# Reading a nanobody interface on an AsnC-type helix-turn-helix protein

The target is an HTH asnC-type domain-containing protein from an uncultured Chloroflexota bacterium, possibly a single domain of it: MSSALTPAPPLEPTPAKPRVLDERDARVLALLRERGAAPVMDVAKAIGVNPPAARAALSRLRLRGLVFLAGTAPRGARWGEGGPAVIWEAVPQESE

The starting binder is a 112-residue nanobody: EVQLVESGGGLVQAGGSLRLSCVASGITVDDVALAWYRQPPGNERDWVATIAEELIVYADSVKGRFTVSRDNAKNTLYLQMNSLEPEDTATYYCWDEDYDIWGQGTLVTVSS

This is the structural model for those sequences.
Amino acid sequence: MSSALTPAPPLEPTPAKPRVLDERDARVLALLRERGAAPVMDVAKAIGVNPPAARAALSRLRLRGLVFLAGTAPRGARWGEGGPAVIWEAVPQESE
Amino acid sequence: EVQLVESGGGLVQAGGSLRLSCVASGITVDDVALAWYRQPPGNERDWVATIAEELIVYADSVKGRFTVSRDNAKNTLYLQMNSLEPEDTATYYCWDEDYDIWGQGTLVTVSS
């Protein structure tokens, strides 16, 4: 006696797993909530990582809907040339 | 390795147009803050335009004449320059804010 040739495919995994932020992402979010909108370079300096690592955290937070691009602000000389910096901001917590 | 390579510069008469390209590797142009800067001969590097996600901003001196766009399939940032003036003469640079990486630049000369 032989079994059916093809078993049914497994059900899709549930996406209901808790969405726990990793520690760096949580630190970046907290920073923006405490200090307000900031460019990547300021975030990187404040949490002690290189700018690409800070950007990756901000991008993950944006994909989760926790931060957004708020516009630009003057960069000042300490960030290099005189053009504006792109500013990241935490999504407000108390809305809804 | 992240690299930015500008091209499309050249000699053009006042009132003319050019399109500059900045080809990126090691990053995706859609996911980062990129900017155009320019350095006129004998002067400091000046900001021209920034693009990040849906946000596009221009320096007042180029508003209405210059347009930034991206082609994600080619991983390329563009600067369309119309109504060129001699004061637009400069080496144009592409800059990645997140990686602090500059291209080598492309020279634009606008003759009167």

Numbering runs sequentially along each chain and follows no antibody scheme. The site includes helices bearing target Pro52, Arg55 and Arg62, strands bearing Leu69, Gly71, Thr72 and Val86, and a glycine-rich loop from Arg75 to Pro84. In the starting model, CDR2 lies against the strands and Arg62, CDR3 pairs acidic side chains with Arg55 and Arg75, and framework residues rest on the loop.

Every structure and binding verdict here comes from computation, and none from experiment. Each mutant is built on, and compared with, the incumbent, the best design so far.

## 1. L55N and Y99R

With L55N and Y99R, computed binding goes down. In the incumbent, binder Leu55 in CDR2 lies against target Gly71, and Tyr99 in CDR3 against target Pro52. More polar side chains may suit these nonpolar contacts poorly, but the mutant has no reliable pose and neither substitution can be singled out.

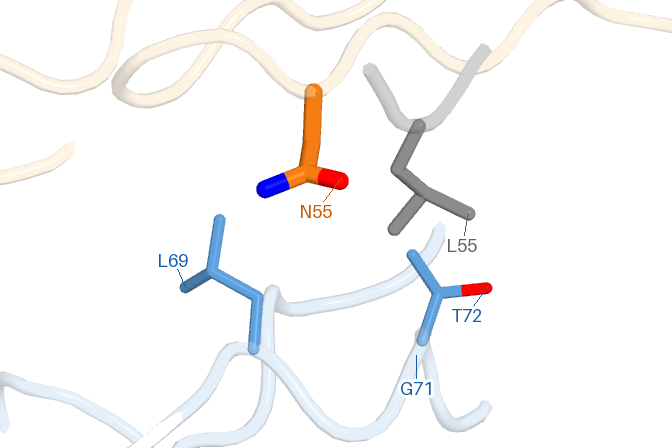
L55N near target Leu69, Gly71 and Thr72, with the old side chain gray, the new one orange and target residues blue. Throughout, dashed lines are the polar contacts of just the one model drawn; the text counts only contacts that most of the models share.

## 2. A52E

A52E is predicted to stabilize the complex greatly and becomes the incumbent. Binder Ala52 in CDR2 touches only target Val86. Glutamate keeps that contact, forms a salt bridge with target Arg55 and hydrogen-bonds to Trp88. Nearby, binder Glu53 gains contacts with target Ser59 and Trp88, while binder Asp31 loses its backbone hydrogen bond to Arg55. The likely advantage is a side chain that can lie along a nonpolar surface and still deliver a negative charge to the arginine.

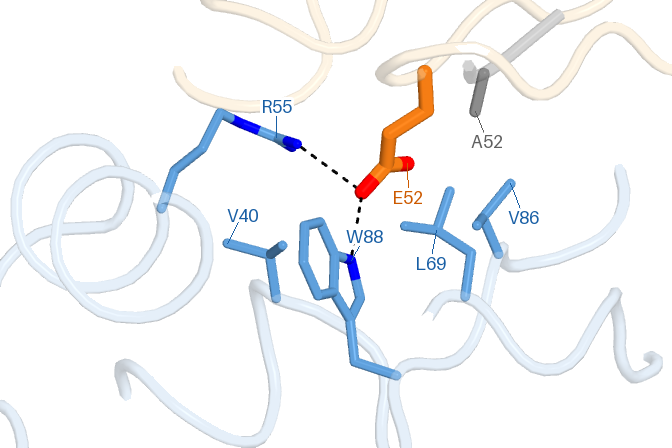
A52E with target Val40, Arg55, Leu69, Val86 and Trp88.

## 3. E52L and Y99E

Combining E52L with Y99E gives a far poorer predicted binder, with no trustworthy pose. Leucine cannot reproduce the salt bridge from binder Glu52 to target Arg55, and glutamate removes the ring that meets target Pro52. Either loss could contribute.

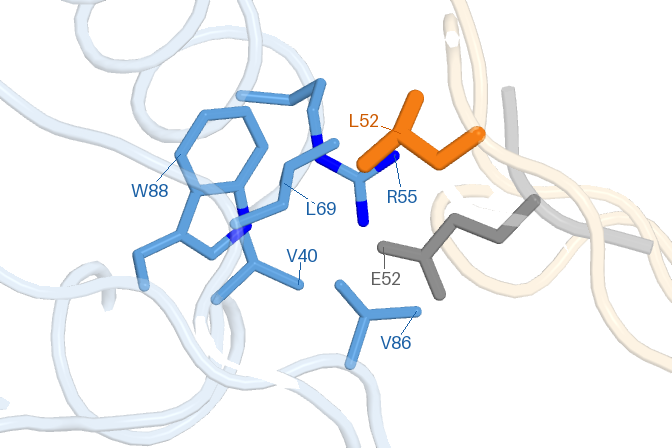
E52L with target Val40, Arg55, Leu69, Val86 and Trp88.

## 4. V32T and A33R

V32T and A33R, both in CDR1, are predicted to be beneficial and are carried forward. Binder residue 32 only grazes target Arg55, before and after. Ala33 does likewise, but Arg33 reaches the target loop, hydrogen-bonding to the backbone of Gly82, Gly83 and Pro84 and resting on Ala85. Exposed carbonyls are natural partners for a guanidinium group, which may outweigh the like charge of target Arg75 nearby.

The pose shifts: framework Tyr37 and Trp47 gain hydrogen bonds to target Gly82, and binder Glu52 trades its bond to Trp88 for one to the Val86 backbone. The contacts point to Arg33, though it is not tested alone.

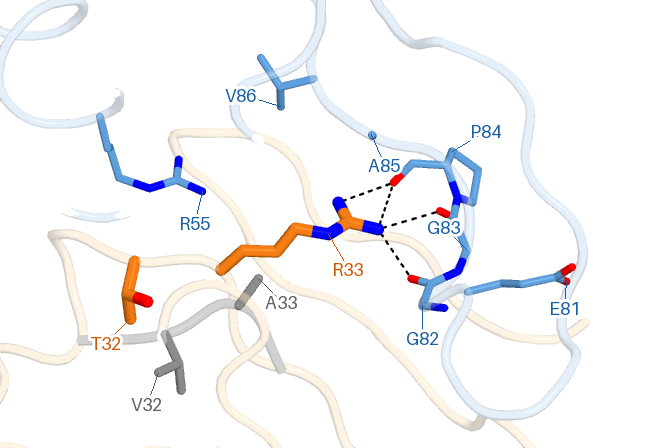
A33R and V32T with target Arg55 and the stretch from Glu81 to Val86.

## 5. E53D and E54D

The CDR2 pair E53D and E54D sends computed binding sharply down. Binder Glu53 bridges target Arg55 and Arg62 and lies against Leu69, Val86 and Trp88, whereas Asp53 keeps only Arg55 and Leu69. Asp54 scarcely reaches Arg62, with which Glu54 forms a salt bridge. Charge is unchanged, so the missing methylene groups are the probable cause.

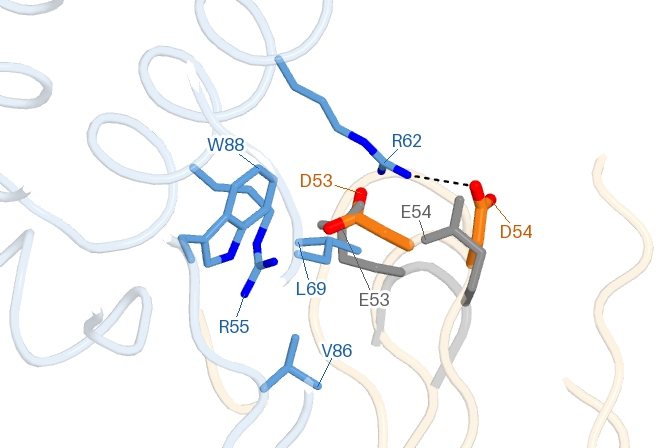
E53D and E54D with target Arg55, Arg62, Leu69, Val86 and Trp88.

## 6. E52M and E53D

E52M with E53D is predicted to be strongly deleterious, and the model cannot place the binder reliably. Methionine has the length of binder Glu52 but no carboxylate for target Arg55, while aspartate shortens its neighbour. Both changes plausibly weaken the hold on the target's arginines.

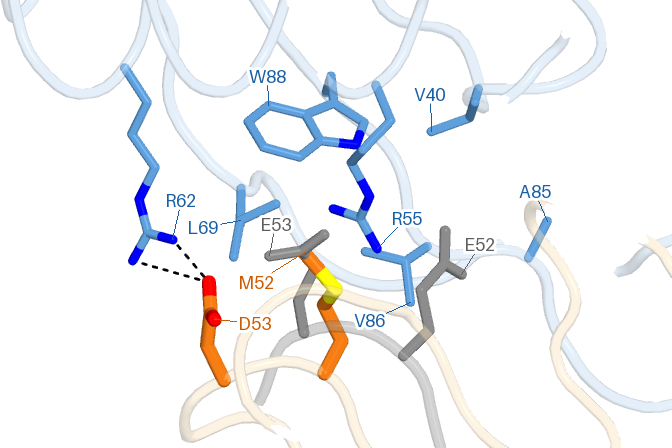
E52M and E53D with target Arg55, Arg62, Leu69, Val86 and Trp88.

## 7. T28D and L34M

T28D and L34M are predicted to be neutral, and the incumbent stays. Neither CDR1 position makes a lasting target contact, before or after. Binder Asp31 gains a hydrogen bond to target Ser59 while binder Trp47 and Trp95 lose some packing on the loop, changes that may offset each other.

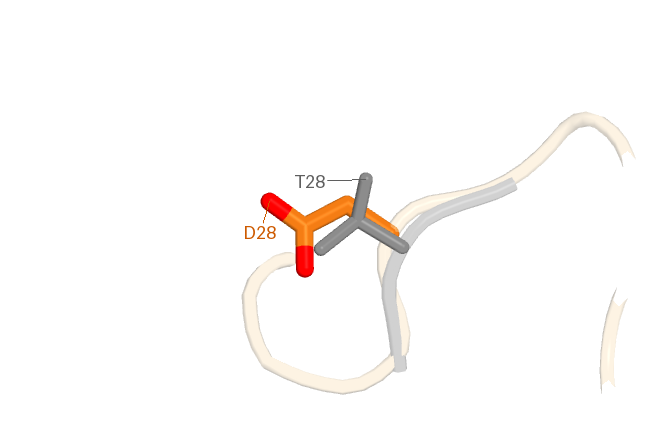
T28D, with no target residue close enough to be drawn.

## 8. G26R and T50P

The mutant carrying G26R and T50P is a much poorer predicted binder. CDR1 position 26 stays clear of the target. In CDR2, Thr50 hydrogen-bonds to the backbone of target Gly82, whereas proline merely rests on Pro84, and binder Tyr37 loses its own bond to Gly82. Proline has no hydrogen-bond donor and could distort the binder's backbone, although losing the flexible Gly26 may also matter.

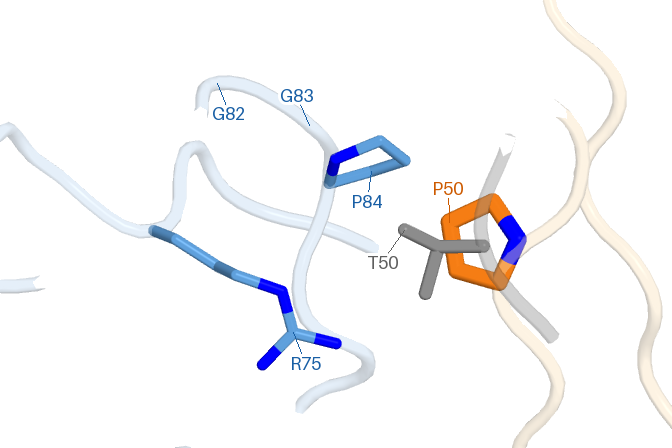
T50P with target Arg75, Gly82, Gly83 and Pro84.

## 9. R33L and E52Q

R33L and E52Q are predicted to destabilize the complex. Binder Leu33 touches target Val86 but makes none of arginine's hydrogen bonds to the loop. Binder Gln52 leans on target Trp88, without the Arg55 salt bridge. The pose shifts, and framework Tyr37 and Trp47 release target Gly82. New CDR2 packing on the strands apparently cannot repay these polar losses.

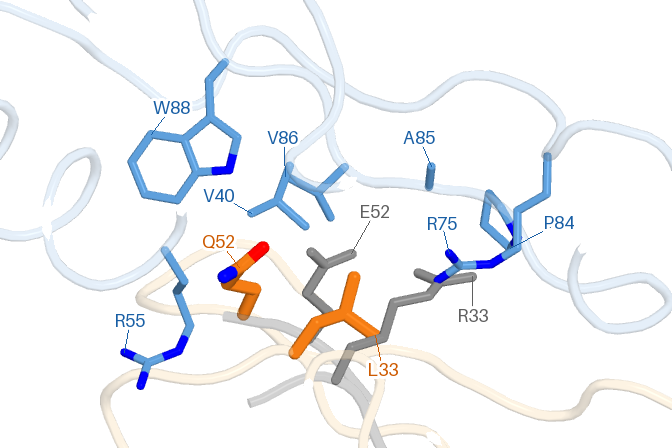
R33L and E52Q with target Arg55, Arg75, Pro84, Ala85, Val86 and Trp88.

## 10. T28D, V29I, L34M and L55F

With T28D, V29I, L34M and L55F together, computed binding goes up, and all four enter the incumbent. The three CDR1 positions make no steady target contact. Binder Leu55 touches target Thr72 and Val86, and the broader phenylalanine also covers Leu69 and Gly71, where the absence of a side chain leaves room for a ring. Binder Arg33 adds a hydrogen bond to the target Glu81 backbone, and Asp31 regains its bond to Arg55.

T28D and L34M were neutral as a pair, which suggests a role for L55F or V29I, but this mutant cannot apportion the gain.

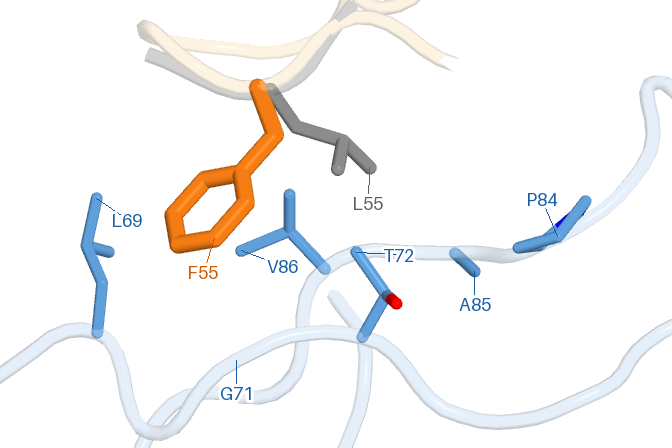
L55F with target Leu69, Gly71, Thr72, Pro84, Ala85 and Val86.

## 11. D31R, T50D, E54L and E97Q

D31R, T50D, E54L and E97Q are jointly predicted to be highly deleterious. Binder Leu54 loses the salt bridge to target Arg62, and Gln97 in CDR3 loses the one to Arg75 while still touching Met41. Arg31 keeps the backbone hydrogen bond to target Arg55 but brings positive charge toward it. Asp50 bonds to target Gly83 instead of Gly82, and binder Arg33 loses part of its grip on the loop. Both electrostatics and loop geometry probably suffer.

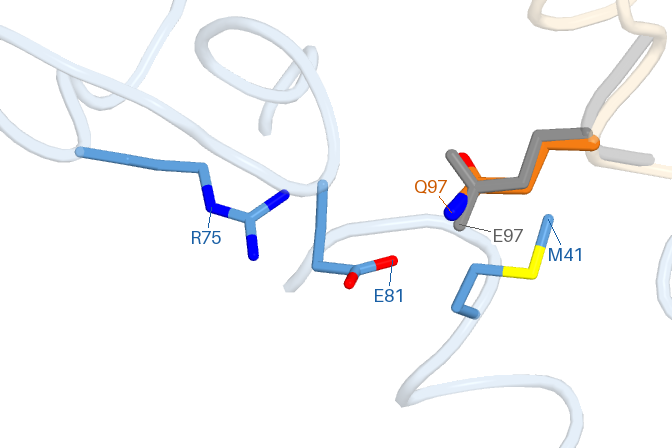
E97Q with target Met41, Arg75 and Glu81.

## 12. T50L

T50L alone lowers computed binding. Leucine lies against target Gly83 but cannot replace threonine's hydrogen bond to Gly82. Binder Arg33 also loses its bond to target Glu81, and binder Tyr37 its bond to Arg78. A small hydroxyl-bearing side chain seems to help hold the loop where its neighbours can engage it, consistent with the proline and aspartate mutants.

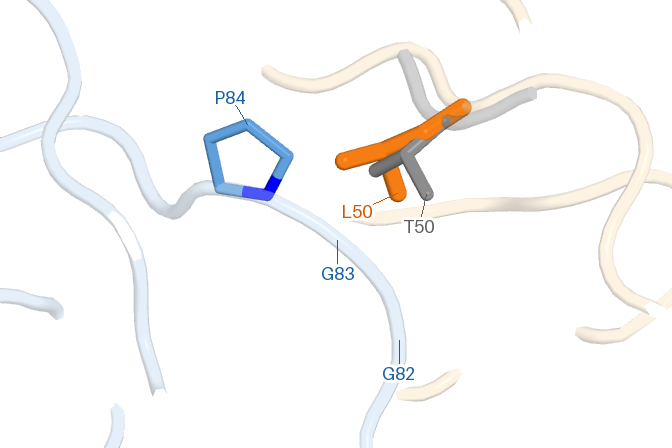
T50L with target Gly82, Gly83 and Pro84.

## 13. E52Y

The single substitution E52Y is predicted to destabilize the complex severely, leaving no dependable pose. Tyrosine lacks the charge with which binder Glu52 pairs with target Arg55, and its ring may not fit beside Val86. This is direct evidence that the model favors glutamate here.

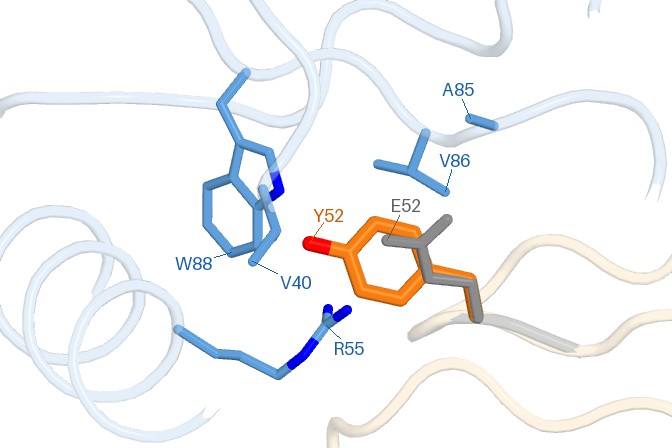
E52Y laid onto the earlier design's pose, with target Val40, Arg55, Ala85, Val86 and Trp88.

## 14. D31E, E52W, V57I and D98E

Computed binding falls steeply with D31E, E52W, V57I and D98E, and the docking is unreliable. Three substitutions conservatively lengthen binder residues: Asp31 and Asp98, which contact target Arg55, and Val57, which touches Pro84. Tryptophan in place of Glu52 is the leading suspect, by analogy with tyrosine, but the others are not cleared.

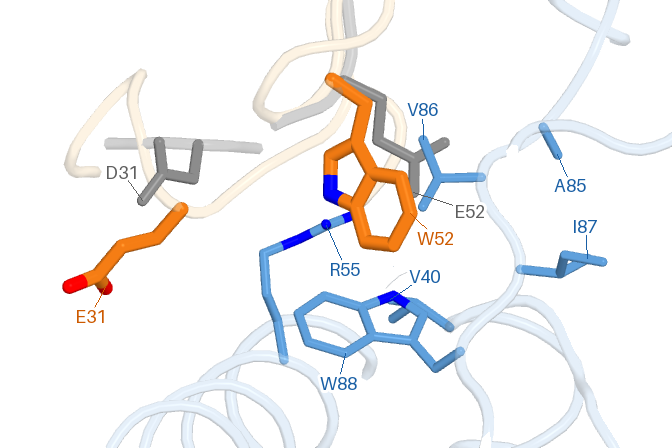
E52W and D31E laid onto the earlier design's pose, with target Val40, Arg55 and Ala85 through Trp88.

## 15. F55L and V57E

F55L with V57E leaves computed binding about level, so the incumbent is retained. Binder Leu55 gives up target Leu69 but keeps Gly71, Thr72 and Val86. Binder Glu57 preserves valine's contact with target Pro84 and adds a hydrogen bond to Thr72. The changes may cancel, or both positions may simply be tolerant.

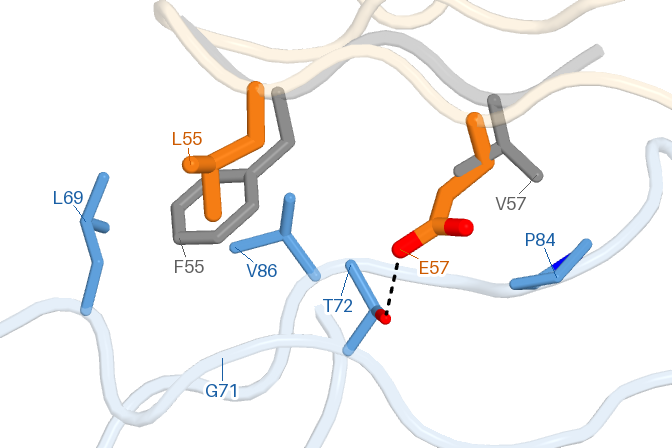
F55L and V57E with target Leu69, Gly71, Thr72, Pro84 and Val86.

## 16. F55I

F55I is predicted to be neutral and is not adopted. Of the strand residues covered by binder Phe55, isoleucine touches only target Val86. The ring's extra coverage therefore seems dispensable, which cautions against crediting it with the gain in mutant 10.

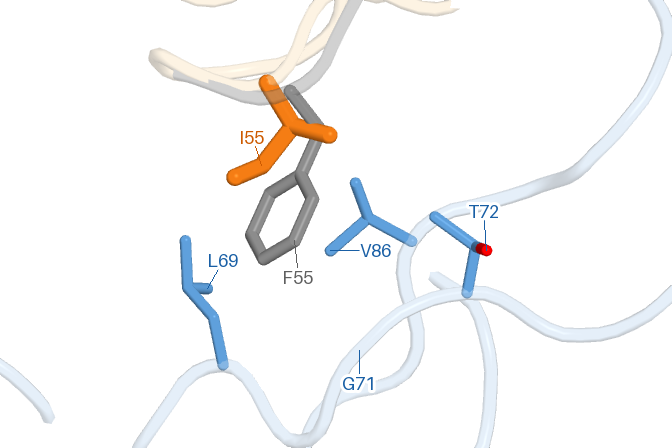
F55I with target Leu69, Gly71, Thr72 and Val86.

## 17. R33F, E54D, W95Y and Y99R

R33F, E54D, W95Y and Y99R yield a far poorer predicted binder that finds no convincing pose. Phenylalanine cannot donate binder Arg33's hydrogen bonds to the loop, and Asp54 may fall short of target Arg62. In CDR3, Trp95 on target Gly80 and Glu81 becomes a smaller ring, and Tyr99 on target Pro52 becomes a cation. Their separate costs are unknown.

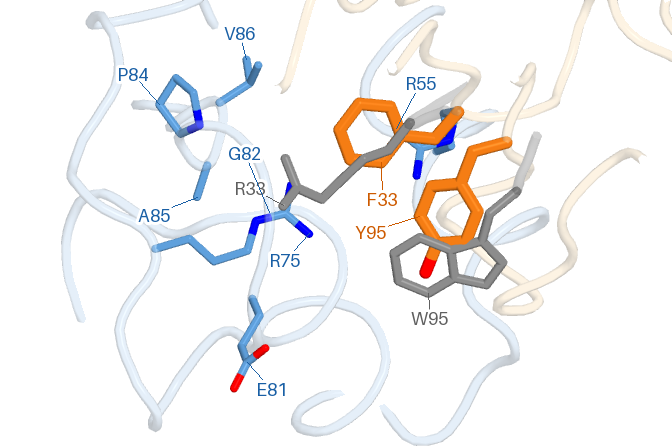
R33F and W95Y with target Arg55, Arg75, Glu81, Gly82 and Pro84 through Val86.

## 18. R33P and E52L

R33P and E52L are predicted to be very destabilizing, again without a credible pose. The binder loses both the guanidinium that holds the target loop and the carboxylate that pairs with target Arg55. Proline may additionally strain CDR1.

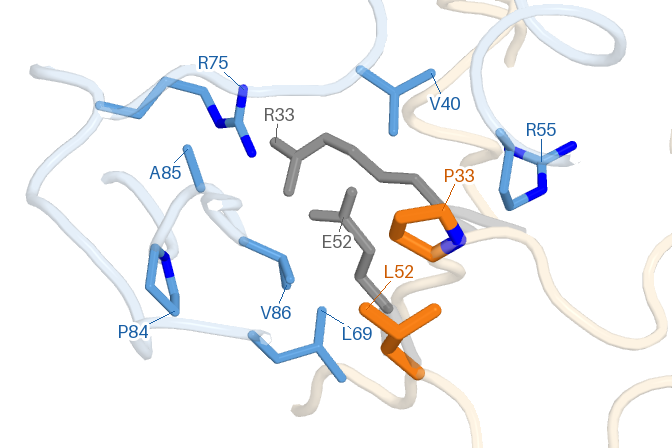
R33P and E52L with target Arg55, Arg75 and Pro84 through Val86.

## 19. E97D

E97D makes little difference to computed binding, and the incumbent stands. The shorter CDR3 side chain still touches target Met41 but loses the salt bridge to Arg75. That bridge appears expendable, at least while the negative charge remains, though small packing gains by binder Glu54 and Trp95 may compensate.

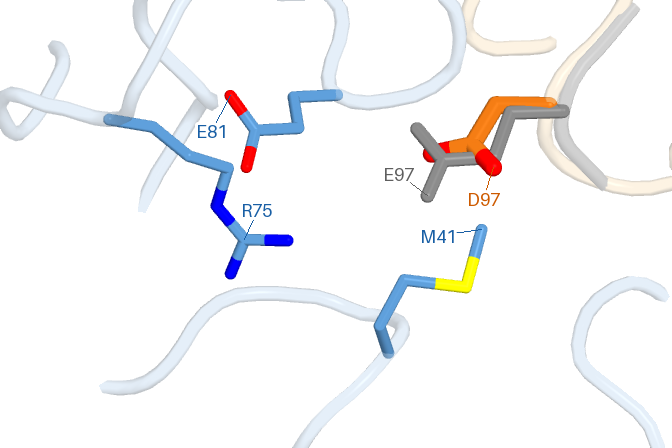
E97D with target Met41, Arg75 and Glu81.

## The best design

Mutant 10 is the best overall, a far better predicted binder than the start, with a confidently modelled interface. It carries T28D, V29I, V32T, A33R, L34M, A52E and L55F.

Its sequence is: EVQLVESGGGLVQAGGSLRLSCVASGIDIDDTRMAWYRQPPGNERDWVATIEEEFIVYADSVKGRFTVSRDNAKNTLYLQMNSLEPEDTATYYCWDEDYDIWGQGTLVTVSS

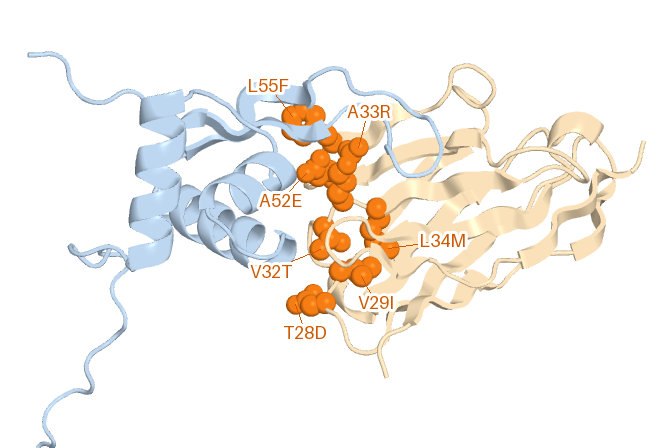
The final complex, with the target pale blue, the binder pale orange and side chains that differ from the start as orange spheres.

## What this target wants

The predictions favor long acidic side chains facing target Arg55 and Arg62. Binder Glu52 has the clearest support, pairing with Arg55 while lying on Val86. Glu53 and Glu54 extend this acidic edge, and CDR3 Asp98 also pairs with Arg55.

At the target's glycine-rich loop, the models favor hydrogen bonds to the backbone, supplied by binder Arg33, Thr50 and framework Tyr37 and Trp47. Elsewhere they are more permissive: binder position 55 accepts phenylalanine, isoleucine or, alongside Glu57, leucine, and position 97 accepts either acid.

The predictions argue against uncharged or bulky replacements for binder Glu52, shortening Glu53 and Glu54 together, and giving up the hydroxyl of Thr50. Nonpolar residues at 33 and charged ones at 99 also fare poorly, though only ever tested alongside other substitutions.